The target is the 3-hydroxymyristoyl/3-hydroxydecanoyl-(acyl carrier protein) dehydratase from Sinobacterium.

Target sequence: MINQLPTVISCDEVDGGVVLALAIDMDIPCVQGHFPDISVVPGVAQVDWVMQLARRQLALQGRFAGMDAIKFQQLLRPGMHCQLTLEWLEAKRQLRFRYVDGDAVFSSGRIHLAAS

Starting antibody Fv, numbered sequentially along each chain: VH: QVQLVQSGGEVKKPGASVKVSCKASGYTSTRGNLSWVRQAPGQGLEWMGWINLIAGQTNYEQKFQGRVTMTTDTSTGTAYMELRSLTSDDTAVYYCARKFKAKSPFDPASGFGVWGQGTTVTVSS VL: DIQLTQSPDSLAVSLGERATINCKSSQSLYYSSYNKNMLAWYQQKPGQPPKLLIYWASTRASGVPDRFSGSGSGTDFTLTISSLQAEDVAVYYCQQILLGRYTFGGGTKVDIK

Backbone model:
Amino acid sequence: MINQLPTVISCDEVDGGVVLALAIDMDIPCVQGHFPDISVVPGVAQVDWVMQLARRQLALQGRFAGMDAIKFQQLLRPGMHCQLTLEWLEAKRQLRFRYVDGDAVFSSGRIHLAAS
Amino acid sequence: QVQLVQSGGEVKKPGASVKVSCKASGYTSTRGNLSWVRQAPGQGLEWMGWINLIAGQTNYEQKFQGRVTMTTDTSTGTAYMELRSLTSDDTAVYYCARKFKAKSPFDPASGFGVWGQGTTVTVSS
Amino acid sequence: DIQLTQSPDSLAVSLGERATINCKSSQSLYYSSYNKNMLAWYQQKPGQPPKLLIYWASTRASGVPDRFSGSGSGTDFTLTISSLQAEDVAVYYCQQILLGRYTFGGGTKVDIK
């Protein structure tokens, strides 16, 4: 689907996960030709980035088994910097994510992984 | 009480390579980035780059691009820094360093709170 | 890249007197996402790795005595030792932690007069 990740500026450990500082490149492919008058990162790209980054940064295994509580509250655009908080709840096999910048929340959600 | 343990000192000839290891022990986890910092005798601190300990992604300081390779072995929790084509200007103490685990996801960025003991590399003919 | 300039290069201060070290950045270190100035201070004694003293320009790291304080914002920062002790003889470095590429100041050597 969408393969290019935003630039990871830093990765900091927190309880239960990591916080990634991200720079979204101005020419990132997921926005090109999709909405020529409006440059936004599509919601499907945001969820895809979460999965790729969580697998890499938290060494998560298991197949995607669903998602819920997905909210897109503010537009995320090329050229922005943001933080992506990734938290893994082992007992629930649940990945929680938030794309934020200070008090601004761009999106959040919960992703479920099956054991196989 | 050192949470990052580095390999021992080395003496090298010009043109050789050196590979320094850094292993987390005790409390220190493998999540997040680890930086390498060097210090020539009587000189200041020089950041060389970082490696993400799980993903292996790197970001090198421009000066070292092409001469440095940072790697990680996630099975042992060990990071490595290899510096090639050594000259006498590379004589230094090499440190690994990383940030403390953050108490709050809203304030994750801090200074380097955890340092290895340093590895002295001497380059002489 | 961001350059940090420390001043002075060295200073000698009588025991119990105030030591002041300056760090100037080539660009603002204010990071609006955290509402913090992304500057750290370190102490390094001979034969030892650096020790973190201050982060976010003014937050003391755990276990650091109250006589150490950091101040400043934007491009201009100060480390103050309010009453110099014998064990404070060291080299002090500032560091910017903005933008995922870190740089250090050149260091300031503090000695007893």

Every structure and every change in binding here comes from computation, not measurement.

Would you expect heavy N33→K and A102→M to destabilise the complex? Yes, it is predicted to be far less stable. In the template (the best design so far), heavy N33 in CDR-H1 and A102 in CDR-H3 form backbone-to-backbone hydrogen bonds with C11 and E13 on a target strand. Longer side chains might disturb that pairing, but this candidate has no reliable modelled pose, so the cause stays open.

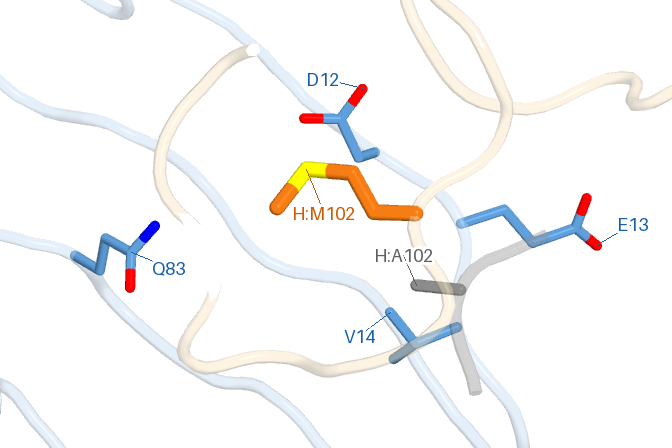
Heavy A102→M with target D12, E13 and V14; close-ups show the old side chain in gray, the new one in orange and target residues in blue. Here and below, any dashes link polar atoms that lie close in one sampled model; the text goes by what most predictions agree on, which may be fewer bonds.

Do heavy G32→M and P108→R sacrifice binding strength? Yes, predicted strength falls sharply. Heavy G32 grazes target C11, and P108 rests against target D12 and V19. Replacing glycine or proline can reshape a loop, but with no trustworthy placement of this candidate, neither change can be singled out.

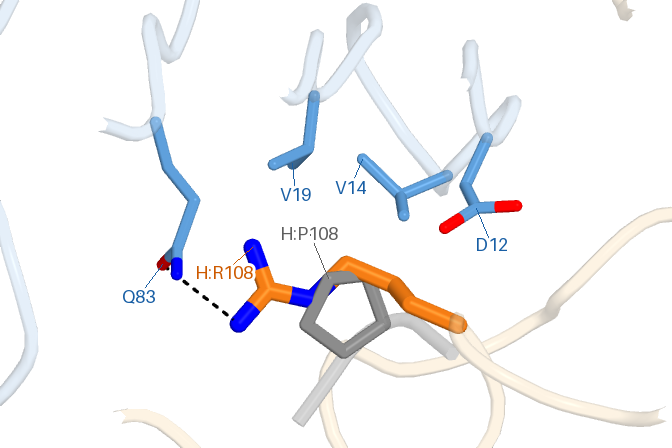
Heavy P108→R with target D12, V14 and V19.

Might heavy A102→R and P105→F make this a weaker binder? Not weaker; it is predicted to be stronger. Heavy R102 keeps the backbone bond to target E13, adds a salt bridge to D12 and lies against V14 and V19. Where heavy P105 met only target T85, the phenylalanine covers V14, V19, T85, L86 and E87. Charge pairing and wider nonpolar coverage plausibly outweigh the loss of heavy P108's contacts and of a backbone bond from light S33 to target G102. Both changes enter the template.

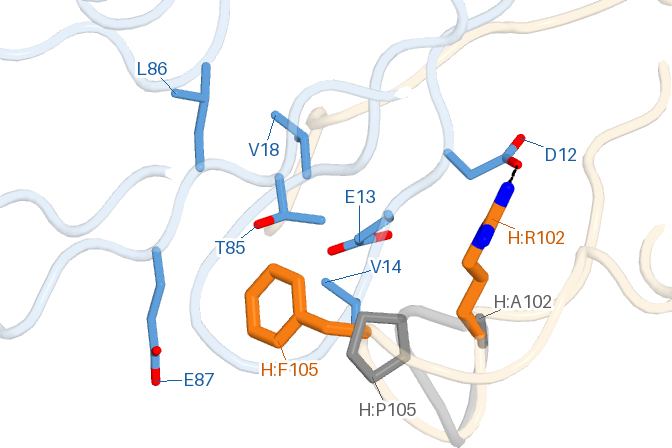
Heavy A102→R and P105→F with target D12, E13, V14, T85, L86 and E87.

If light Y31→K were the only difference from the template, would binding remain the same? Yes, it is expected to stay about level. This CDR-L1 tyrosine hydrogen-bonds to target Q83, whereas the lysine merely brushes target D101. The bond appears dispensable, but with no gain, the tyrosine stays.

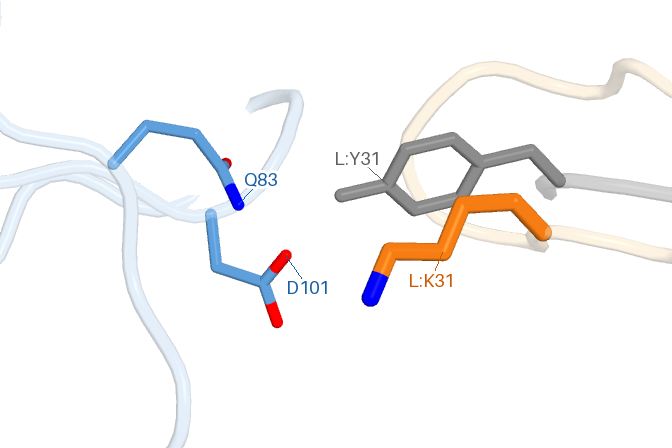
Light Y31→K with target Q83 and D101.

Should we worry that heavy F106→D and light Y34→R might wreck binding? No, they seem to leave predicted binding alone. Heavy 106 only skims target R98 as either residue, so the opposite charges yield no salt bridge. Light 34 trades a faint contact with target Q83 for packing against G102. Both positions look peripheral, and the template stands.

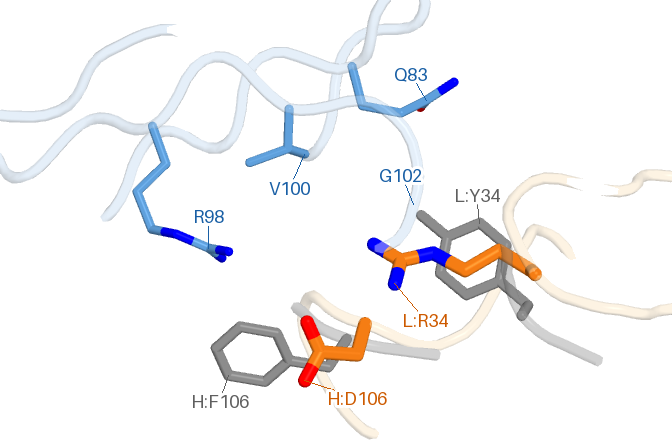
Heavy F106→D and light Y34→R with target Q83, R98 and G102.

Does heavy A55→R leave binding unchanged? No, computed binding drops steeply. The small CDR-H2 alanine sits lightly against R56 and Q57 in a target helix. The arginine packs against target Q57 but brings its positive charge close to target R56. Repulsion probably dominates, even though heavy I54 packs more closely and heavy Q57 gains a hydrogen bond to the backbone of target V8. The alanine stays.

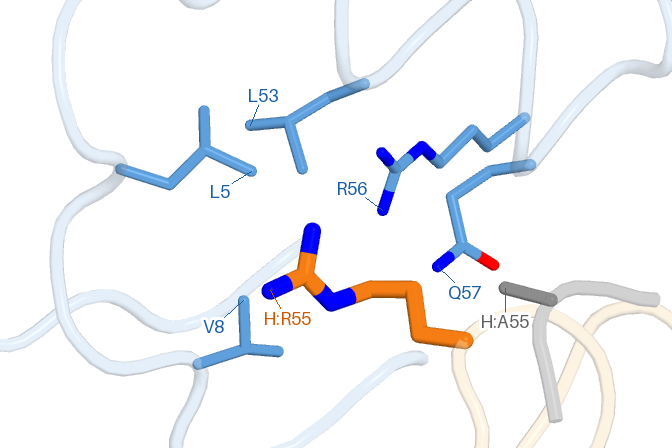
Heavy A55→R with target R56 and Q57.

Would you expect heavy F106→M and light S33→A to destabilise the complex? No, its stability likely stays about the same. The methionine gives up a marginal contact with target R98 and finds no lasting replacement. The alanine, lacking a hydroxyl, loses the hydrogen bond to target D101 and just grazes G102. Neither lost contact seems essential, and neither change is kept.

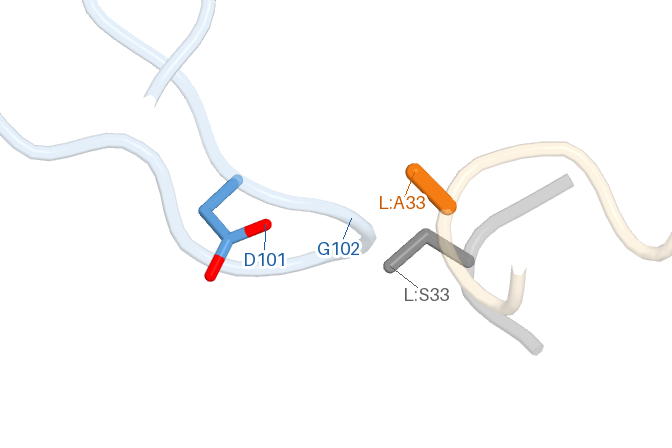
Light S33→A with target D101 and G102.

Do heavy A55→S and light S33→N sacrifice binding strength? No, predicted strength is roughly preserved. Serine at heavy 55 touches target R56 and Q57 as lightly as alanine does, suggesting that a small, neutral residue suits the spot. Light N33 retains the hydrogen bond to target D101 and adds packing against D101 and G102, with no evident benefit. The template is unchanged.

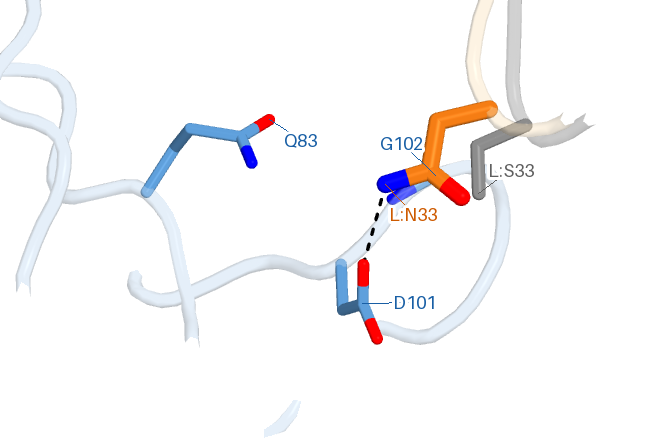
Light S33→N with target Q83, D101 and G102.

Might heavy R98→K make this a weaker binder? Not weaker, just about equivalent in the prediction. At the base of CDR-H3, either residue forms a salt bridge with target E13, so the charge may matter more than its carrier. Added contacts from heavy I54 to target Q57 and from light S33 to the backbone of target G102 bring no clear gain, and the arginine remains.

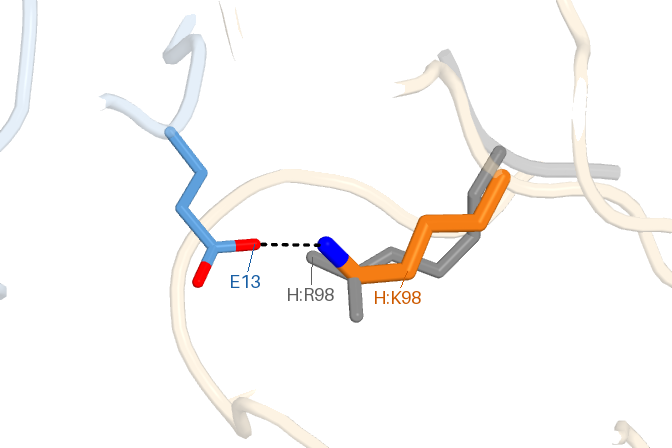
Heavy R98→K with target E13.

If heavy Q57→E and light N35→Y were the only differences from the template, would binding remain the same? No, it is predicted to increase. Heavy Q57 hardly reaches target V8 and Q57, while the glutamate forms a salt bridge with target R56. Light N35 has no stable contact, but the longer tyrosine hydrogen-bonds to D103 in a target loop. Either new interaction could account for the gain, and both changes are carried forward.

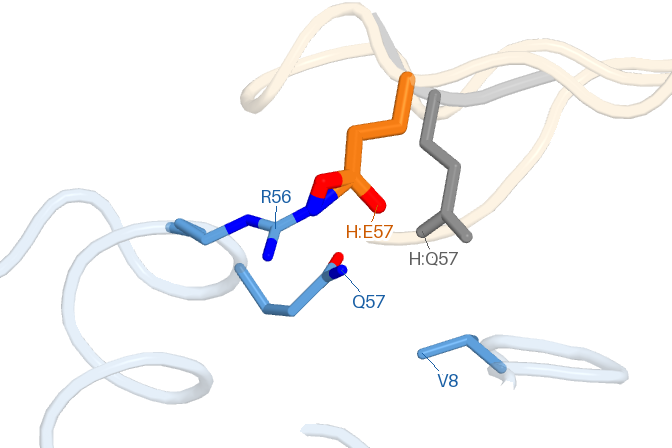
Heavy Q57→E with target V8, R56 and Q57.

Should we worry that heavy I54→R might wreck binding? No, it is expected to enhance it. The isoleucine only brushes target R56, Q57 and A59, whereas the arginine settles against Q57 and A59. Its longer reach may give a better fit, though the contacts explain this only partly: no salt bridge appears, and heavy W50 loses a hydrogen bond to the backbone of target I9. Heavy R54 joins the template.

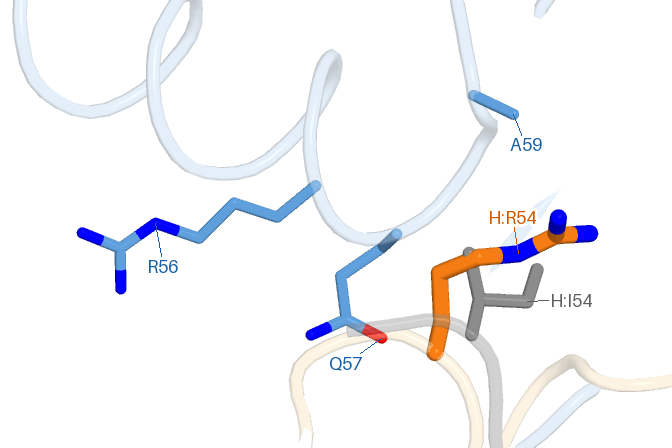
Heavy I54→R with target R56, Q57 and A59.

Does heavy R102→I leave binding unchanged? No, modelled binding goes down. Isoleucine keeps the backbone bond to target E13 and the packing against D12 and V14, but loses the D12 salt bridge and the V19 contact. This lone change suggests that arginine's charge and length earn its place, and it is retained.

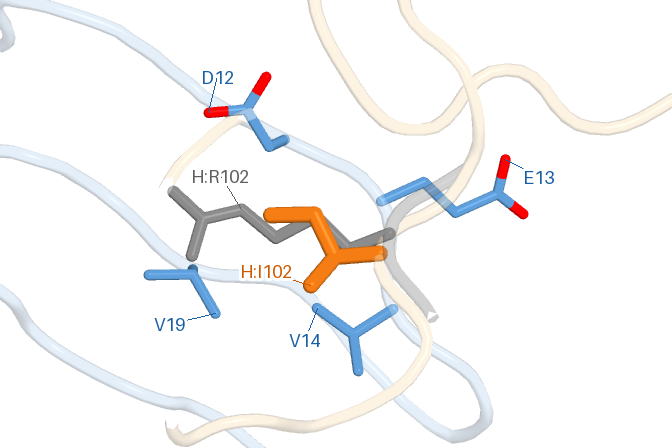
Heavy R102→I with target D12, E13, V14 and V19.

Would you expect heavy R102→H and F105→Y to destabilise the complex? Yes, it is likely destabilised. Histidine, like isoleucine, forfeits the salt bridge to target D12 and the contact with V19. The tyrosine hydrogen-bonds to the backbone of target D15 and G17 but no longer covers V19 or L86. Elsewhere, heavy R31, N33 and K99 gain packing, while light Y31 loses its bond to target Q83. Losing the arginine could explain the decline, so the tyrosine's own effect is unknown. Neither change is adopted.

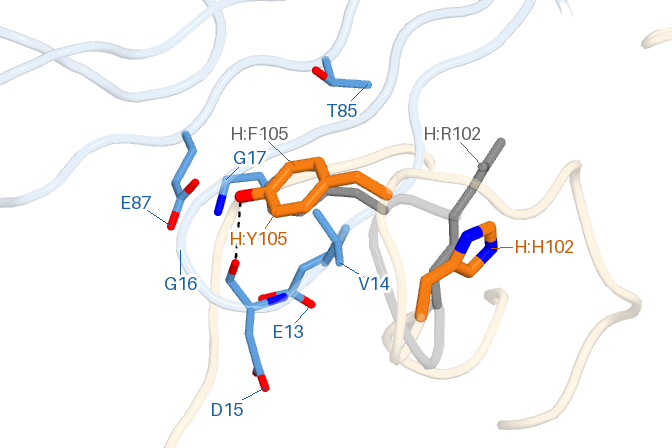
Heavy R102→H and F105→Y with target E13, V14, D15, G17, T85 and E87.

Does heavy R31→S sacrifice binding strength? Yes, predicted strength declines. This CDR-H1 arginine lies across target E13, V18 and L58, while serine reaches only E13. Heavy R98 gains a salt bridge to target E13, and light Y34 loses its packing against target Q83. The likeliest cost is the missing cover over two hydrophobic residues, and the arginine stays.

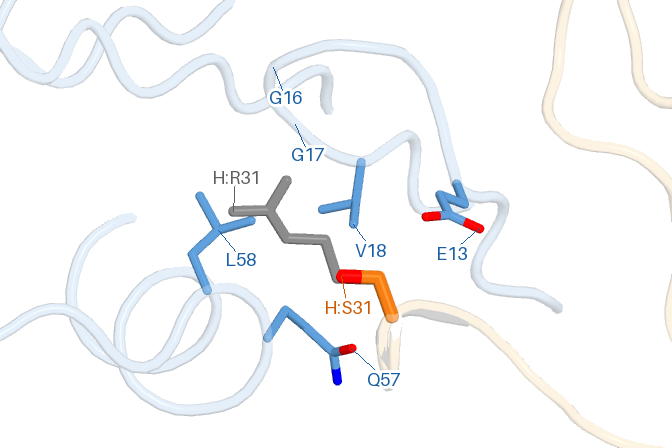
Heavy R31→S with target E13, V18 and L58.

The best design carries heavy I54→R, Q57→E, A102→R and P105→F, plus light N35→Y. It has a confidently modelled interface and is predicted to bind far better than the starting antibody.

Final sequence: VH: QVQLVQSGGEVKKPGASVKVSCKASGYTSTRGNLSWVRQAPGQGLEWMGWINLRAGETNYEQKFQGRVTMTTDTSTGTAYMELRSLTSDDTAVYYCARKFKRKSFFDPASGFGVWGQGTTVTVSS VL: DIQLTQSPDSLAVSLGERATINCKSSQSLYYSSYYKNMLAWYQQKPGQPPKLLIYWASTRASGVPDRFSGSGSGTDFTLTISSLQAEDVAVYYCQQILLGRYTFGGGTKVDIK

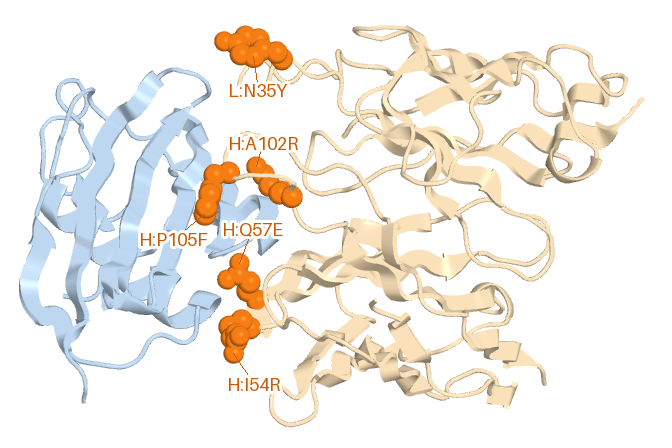
The whole final complex, with the target in pale blue, the binder in pale orange and side chains that differ from the start as orange spheres.

The predictions favor a binder that pairs heavy 33 and 102 with the backbone of target C11 and E13, and meets that acidic stretch with positive charge: heavy K99 and R102 for target D12, and heavy K101 for D15. They also favor broad nonpolar cover, from heavy F105 over target V14, V19 and L86 and from the long chain of heavy R31 over target V18 and L58.

Beside the target helix, they prefer arginine at heavy 54 and a small, neutral residue at heavy 55. Heavy E57 and light Y35 help as a pair. The tyrosine keeps its bond to target D103, though in the final model the glutamate packs against target V8 rather than bridging to R56. Light 31, 33 and 34 and heavy 106 tolerate the replacements tried.

The changes to avoid are arginine at heavy 55, shorter stand-ins for heavy R31 or R102, and the heavy pairs K33 with M102 and M32 with R108.